A minibinder and its variants against a putative bacterial transcriptional regulator

The starting design is a 68-residue minibinder that lays two helices across a largely helical surface of its target, a putative transcriptional regulator from bacteria.

Target sequence: MTDRFDSEAFYAALNAARLSKQMTWKDVAEEAGIAASTLSRIGHGAKPDVNGLAALLAWSNLKAEDFIRGAKTEEAEPLAKITALLRADPHLSTQNAQLMENIVISTYNKLRGT

Starting design: SNEEERLRAAYRLRIKQLRELIAIVKKLIRKLIEQGPDEPTNKMLIRQNRGMVPIGDGRIAGLQALIN

Predicted starting complex, target first:
Amino acid sequence: MTDRFDSEAFYAALNAARLSKQMTWKDVAEEAGIAASTLSRIGHGAKPDVNGLAALLAWSNLKAEDFIRGAKTEEAEPLAKITALLRADPHLSTQNAQLMENIVISTYNKLRGT
Amino acid sequence: SNEEERLRAAYRLRIKQLRELIAIVKKLIRKLIEQGPDEPTNKMLIRQNRGMVPIGDGRIAGLQALIN
Repeated sequence: MTDRFDSEAFYAALNAARLSKQMTWKDVAEEAGIAASTLSRIGHGAKPDVNGLAALLAWSNLKAEDFIRGAKTEEAEPLAKITALLRADPHLSTQNAQLMENIVISTYNKLRGT
Repeated sequence: SNEEERLRAAYRLRIKQLRELIAIVKKLIRKLIEQGPDEPTNKMLIRQNRGMVPIGDGRIAGLQALIN
């Protein structure tokens, strides 16, 4: 009942945003205006409260509906997960990660454009 | 040690994420086949998506070995 929000996907997308900005989690907490302990708990599976969620969404420019299970934008959630995976893999070059992302994006666009 | 435990937890998370990626890729292949496997664009995309699966499986196997 309380697990409609996909906290794991949310944290993965936050991590991708953090890495792209070359920030520590402490830096993220400071910029978002939330306690570092709140971010740490979210990283260990705690659900964000409304104010913490709002602050992190505003900082990251992510959309909350992308992390609500059963939402219409199914394709957006898989793309966010793929992006986080590819950018976090130290054994993938940036070029190879981009190539794999482009394949998935092209596939979604082809299927959507039918 | 705490560092070793954190590394193993990170590896397990990466394995879970790679399994989710492979599941997404396989779903995309199925949808392309349902749309029309002989259409030239779909045929190319099926091949490209199929090529990603063994890369992901290889990464999972490598990470599992690091946990052990």

On the binder's first helix, Gln17, Leu21 and Ile24 cover the target patch formed by Ile82 and Leu85, while Leu28, Lys31 and Leu32 meet the patch at target Thr107 and Leu111. Around the connecting loop, binder Gln35, Glu39 and Asn42 make polar contacts with target Lys110. The second helix runs back past target Ile103 and Met100 to a salt bridge between binder Arg59 and target Asp89.

All structures and outcomes here are computed, and none is confirmed by experiment. Each round mutates the binder and is compared with the reference, the best design so far.

Round 1 tries p.Glu39Tyr against the target: a large predicted impairment. In the reference, this loop glutamate forms a salt bridge with target Lys110. Neutral tyrosine cannot supply that charge pairing, a plausible cause, although the variant cannot be placed reliably enough to read its contacts.

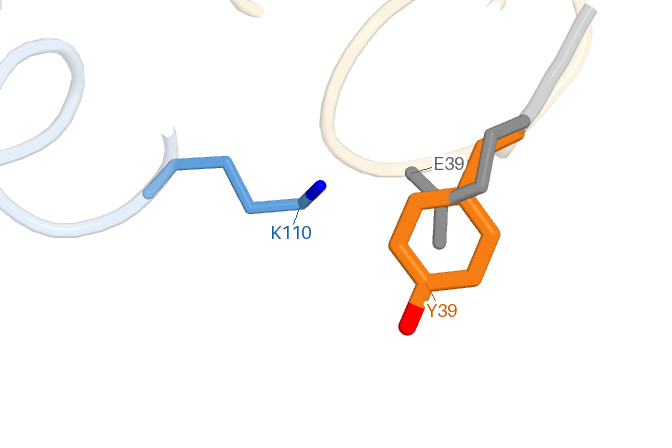
Close-up of p.Glu39Tyr and target Lys110, with the variant laid onto the reference pose, the old side chain gray, the new one orange and the target residue blue. In every panel, a dashed line is a polar contact in that particular model; the text follows the consensus of the predictions, so the two can differ.

Round 2 is the p.Leu32Ile variant, and the predicted verdict is an impaired binder. Binder Leu32 rests against target Thr107 and Leu111. Isoleucine branches closer to the backbone and may fit there less well, but the variant's position on the target is uncertain.

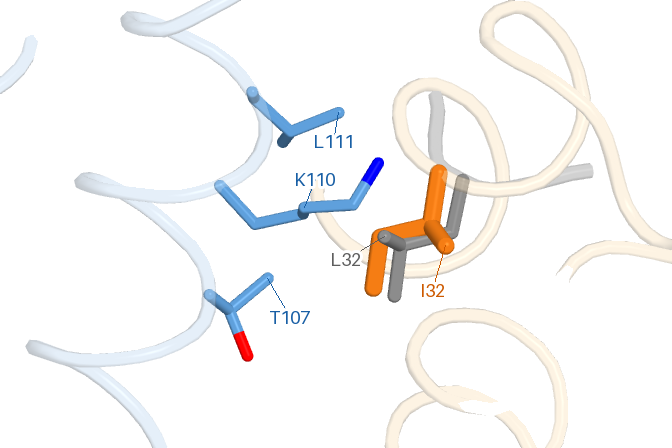
The p.Leu32Ile variant overlaid on the reference pose, beside target Thr107, Lys110 and Leu111.

With p.Leu18Val and p.Ile24Met in round 3, the modelled association seems to hold. Neither leucine nor valine at binder position 18 keeps a steady hold on the target. Methionine at 24 retains target Ile82 and also reaches Pro78, but the pair brings no net gain, so the starting design remains the reference.

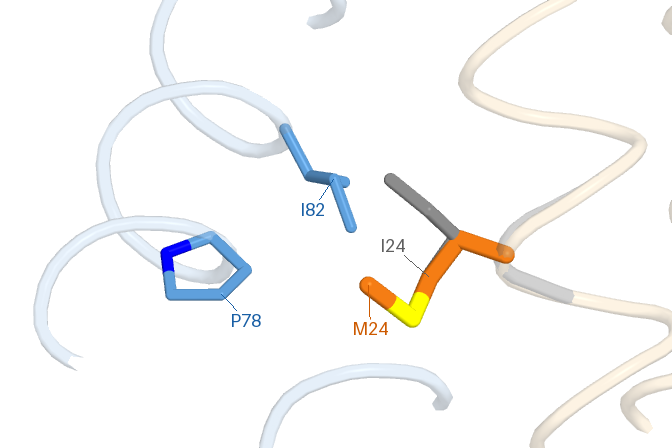
Target Pro78 and Ile82 beside p.Ile24Met, with the old binder laid onto the new pose.

The bottom line on p.Leu18Tyr, in round 4, is greatly improved predicted binding. Where leucine has no consistent partner, tyrosine extends from the first helix to lie against target Leu85 and Asp89 and hydrogen-bonds to the aspartate. A nonpolar ring tipped with a hydroxyl appears well suited to this boundary between greasy and charged surface. The variant becomes the reference.

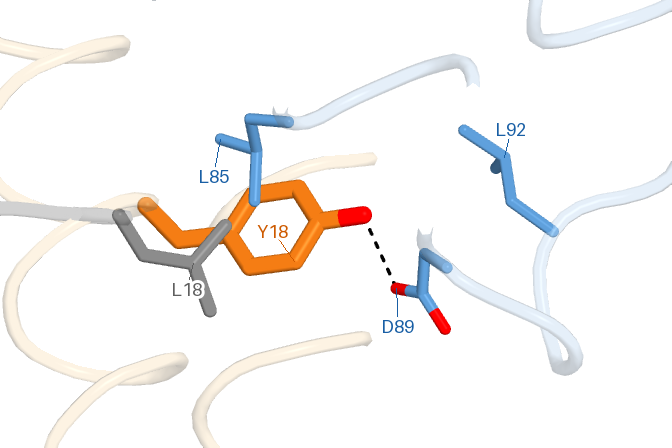
Close-up of p.Leu18Tyr with target Leu85, Asp89 and Leu92.

Round 5 tries p.Leu21Ile and p.Leu45Tyr: a large computed impairment. Binder position 21 keeps target Leu85 but trades Ile82 for Leu86, while tyrosine at 45, on the second helix, meets target Ser106 and Lys110 just as leucine does. Binder Arg14 gains a hydrogen bond to the backbone of target Leu85, and binder Tyr18 loses its contact with that residue. Disturbed first-helix packing may contribute, but neither mutation can be blamed alone.

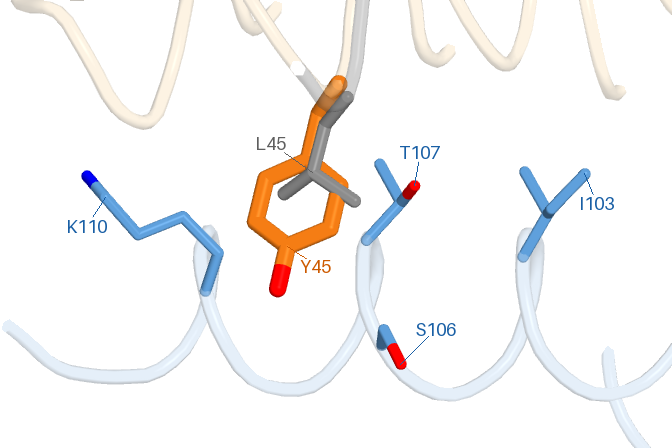
Close-up of p.Leu45Tyr with target Ile103, Ser106, Thr107 and Lys110.

Round 6 combines p.Met52Ile and p.Ile55Tyr, and the predicted verdict is an improved binder. On the second helix, position 52 keeps target Met100 and Ile103 but gives up Val104. Position 55 keeps target Met100, adds Leu92 and hydrogen-bonds to Asp89, although binder Arg14 and Tyr18 stop packing against that aspartate. The new tyrosine may suit this mixed surface, but the credit belongs to the pair, and both are carried forward.

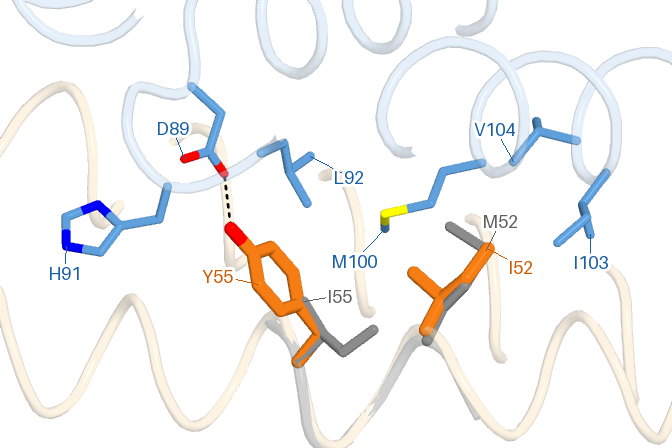
Target Asp89, Leu92, Met100, Ile103 and Val104 around p.Met52Ile and p.Ile55Tyr, with the old binder laid onto the new pose.

With p.Leu45Thr and p.Tyr55Trp in round 7, the modelled association seems to deteriorate sharply. Tryptophan adds target Leu86 but loses the hydrogen bond to Asp89. Threonine at 45 leaves target Ser106 and Lys110 for Thr107. Target Lys110 also loses its bonds to binder Gln35 and Glu39, though it gains one to binder Thr41. Either disrupted polar site could account for the decline.

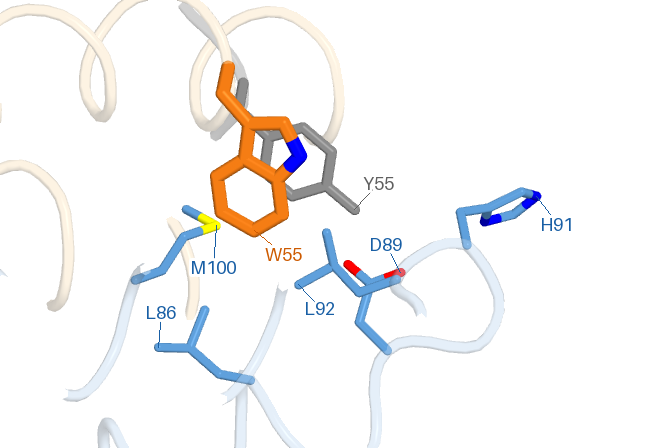
Close-up of p.Tyr55Trp with target Leu86, Asp89, His91, Leu92 and Met100.

For p.Leu21Met and p.Ile24Phe, in round 8, the bottom line is improved predicted binding. Flexible methionine keeps target Ile82 and Leu85 and adds Leu86. Phenylalanine keeps target Pro78 and Ile82, loses Tyr108, and spreads onto Glu75, Leu79 and Val104. Together they probably fill this mostly hydrophobic stretch more completely, and both join the reference.

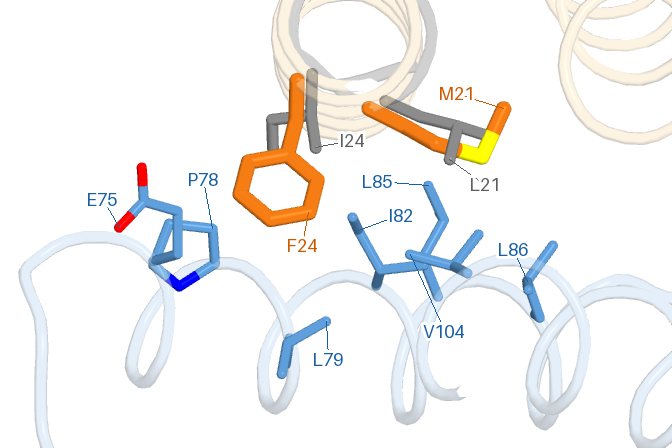
Close-up of p.Leu21Met and p.Ile24Phe with target Glu75, Pro78, Leu79, Ile82, Leu85, Leu86 and Val104.

Round 9 tries p.Tyr18Leu and p.Phe24Tyr: a predicted impairment. Leucine at 18 still touches target Leu85 but cannot hydrogen-bond to Asp89. Tyrosine at 24 bonds to the backbone of target Glu75 and loses Leu79. Elsewhere, binder Leu28, Ile52 and Tyr55 each lose some packing, while Leu45 gains some. This round alone cannot divide the cost between the mutations.

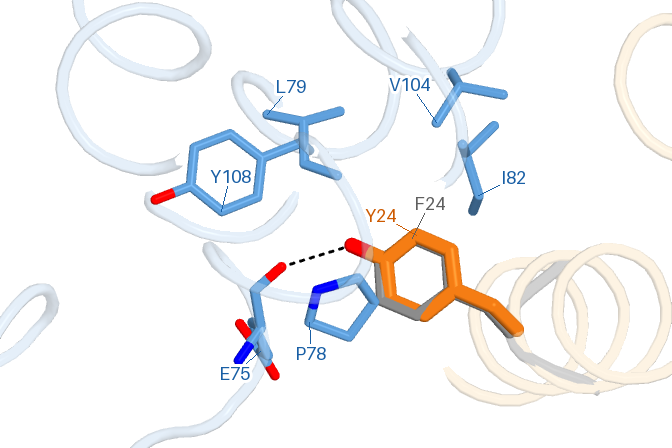
Close-up of p.Phe24Tyr with target Glu75, Pro78, Leu79, Ile82, Val104 and Tyr108.

Round 10 is p.Phe24Tyr alone, and the computed verdict is an equivalent binder. The ring stays on target Pro78, Ile82 and Val104, and the backbone hydrogen bond to Glu75 may offset the lost Leu79 contact. This points to binder position 18 as the likely problem in round 9. The reference keeps Phe24.

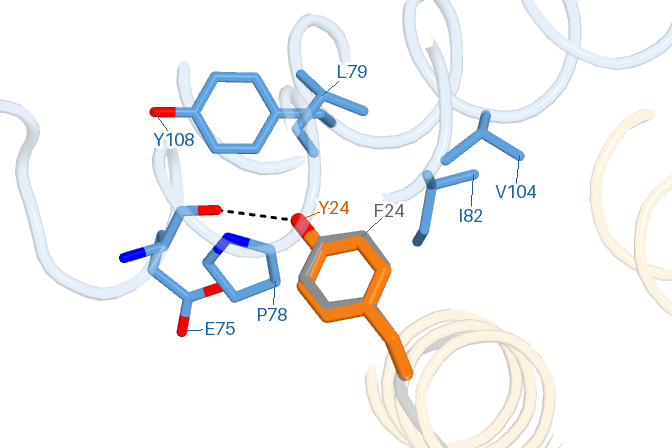
Target Glu75, Pro78, Leu79, Ile82, Val104 and Tyr108 around p.Phe24Tyr.

With p.Lys31Gly in round 11, the modelled association seems to hold. This first-helix lysine forms a salt bridge with target Glu75 and leans on Leu111, whereas glycine only grazes the leucine. Binder Leu28 picks up target Val104, but the contacts do not clearly explain why removing a side chain costs so little. Lys31 stays in the reference.

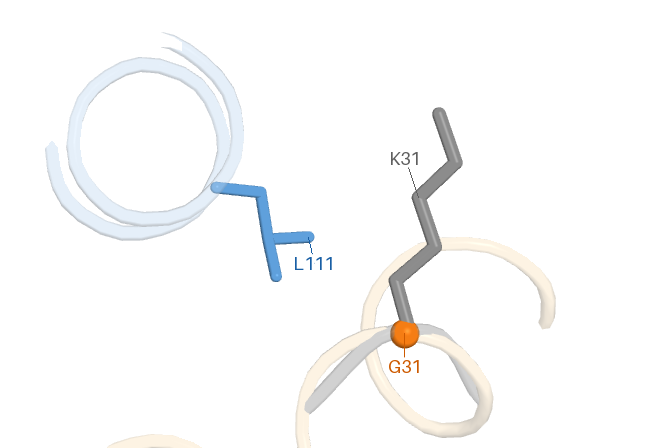
Target Leu111 beside p.Lys31Gly, with the old binder laid onto the new pose.

Round 12, p.Leu45Val with p.Arg59Asn, comes down to much poorer predicted binding. In the reference, Leu45 lies against target Lys110, and binder Arg59 pairs with target Asp89 and hydrogen-bonds to His91. Both replacements are shorter, and asparagine has no charge, so either might break those contacts. No dependable arrangement of the complex emerges to check this.

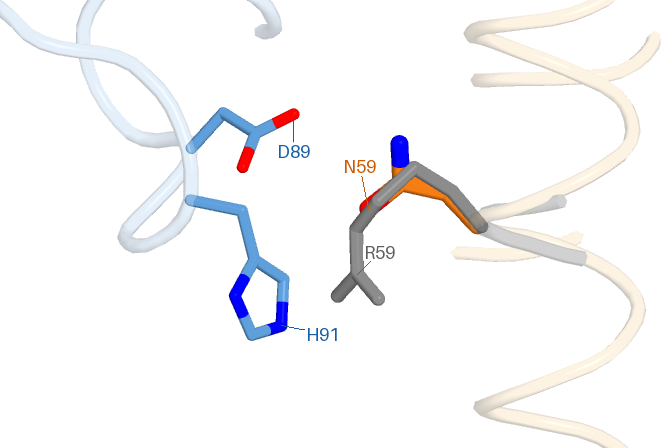
Close-up of p.Arg59Asn with target Asp89 and His91, the variant overlaid on the reference pose.

Round 13 tries p.Gln17Val: a computed impairment. Both side chains touch target Leu85. Target Lys81 gains a salt bridge with binder Glu20 but also comes near the like charge of binder Lys16, and binder Tyr55 stops packing against target Asp89. These shifts, or valine's low helix propensity, may be responsible.

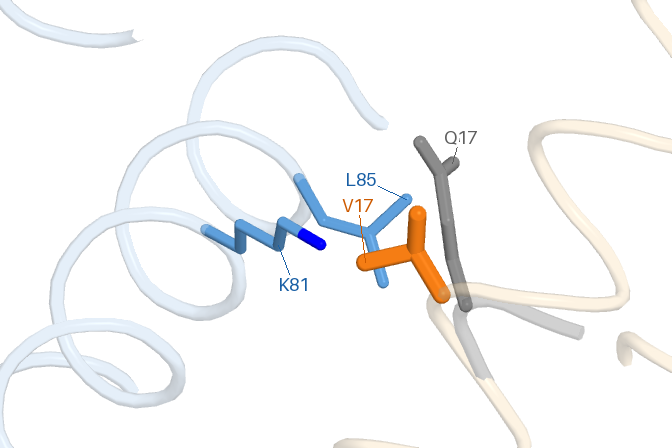
Close-up of p.Gln17Val with target Lys81 and Leu85.

Round 14 combines p.Val25Ile and p.Thr41Glu, and the predicted verdict is an equivalent binder. Isoleucine turns a marginal first-helix contact with target Val104 into firmer packing. Glutamate, early in the second helix, keeps threonine's contact with target Lys110 and adds a salt bridge to target Lys21. The added contacts bring no net benefit, and neither mutation is kept.

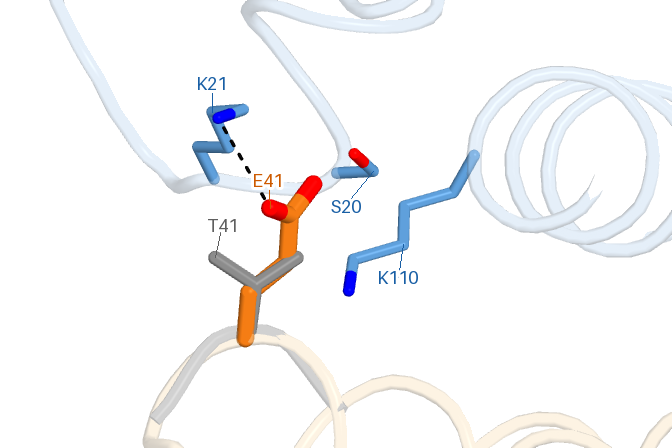
Target Ser20, Lys21 and Lys110 around p.Thr41Glu, with the old binder laid onto the new pose.

With p.Tyr18Leu alone in round 15, the modelled association seems to deteriorate greatly. Contact with target Leu85 survives, but the hydrogen bond to Asp89 goes, as does the packing of binder Tyr55 against that aspartate. This mirrors round 4 and suggests that reaching target Asp89 matters. The contacts leave unexplained why the loss is milder in round 9.

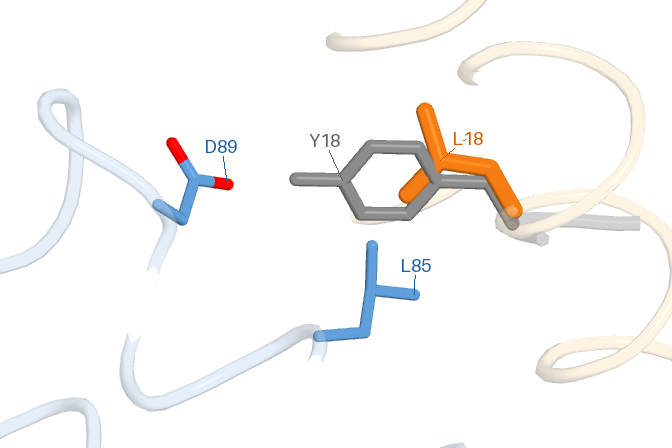
Close-up of p.Tyr18Leu with target Leu85 and Asp89.

The bottom line on p.Leu32Asn and p.Gln48Trp, in round 16, is much poorer predicted binding. Polar asparagine only brushes target Thr107 and Leu111, where leucine sits snugly, while tryptophan on the second helix meets target Ile103 as glutamine does. The binder shifts, and its Gln35 loses the hydrogen bond to target Lys110. Poorer packing at position 32 would agree with round 2, though tryptophan's bulk may also contribute.

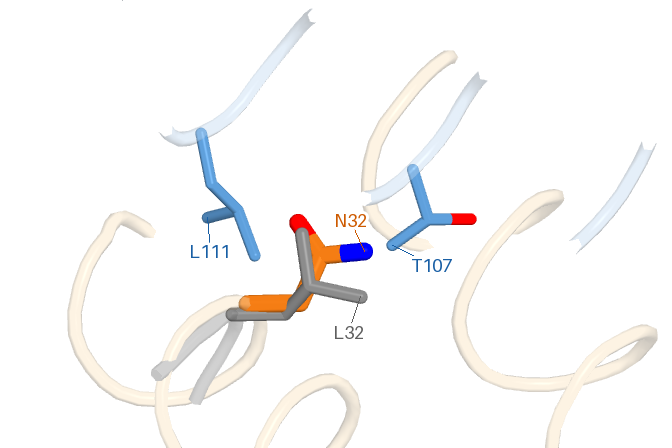
Close-up of p.Leu32Asn with target Thr107 and Leu111.

The best design overall is the round 8 variant, carrying p.Leu18Tyr, p.Leu21Met, p.Ile24Phe, p.Met52Ile and p.Ile55Tyr. Its interface is confidently modelled, and its predicted binding is far better than that of the start.

Final design: SNEEERLRAAYRLRIKQYREMIAFVKKLIRKLIEQGPDEPTNKMLIRQNRGIVPYGDGRIAGLQALIN

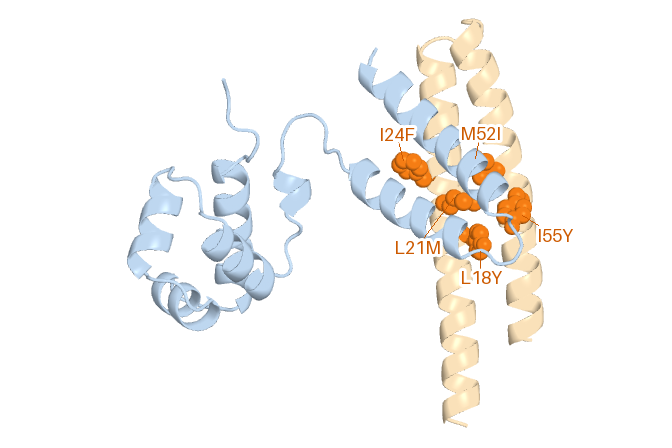
The whole final complex, with the target pale blue, the binder pale orange and side chains that differ from the start as orange spheres.

Against this target, the predictions favor a hydrophobic center held between two polar anchors. At target Asp89, they favor hydrogen-bond donors with reach: most clearly binder Tyr18, with Tyr55 and Arg59 supported only by paired mutations. At target Lys110, they favor keeping the acidic binder Glu39, with Gln35 and Asn42 supplying hydrogen bonds alongside. In between, the preferred binder has methionine at 21 together with an aromatic ring at 24, leucine at 32, and isoleucine at 52 together with Tyr55. Binder positions 25, 31 and 41 appear tolerant of the changes tried.

The predictions disfavor a short aliphatic side chain at binder position 18, tyrosine in place of the charge at 39, and the beta-branched valine at 17 or isoleucine at 32. They also suggest leaving binder Leu45 alone, since every variant replacing it fares far worse, although each carries another mutation that may share the cost.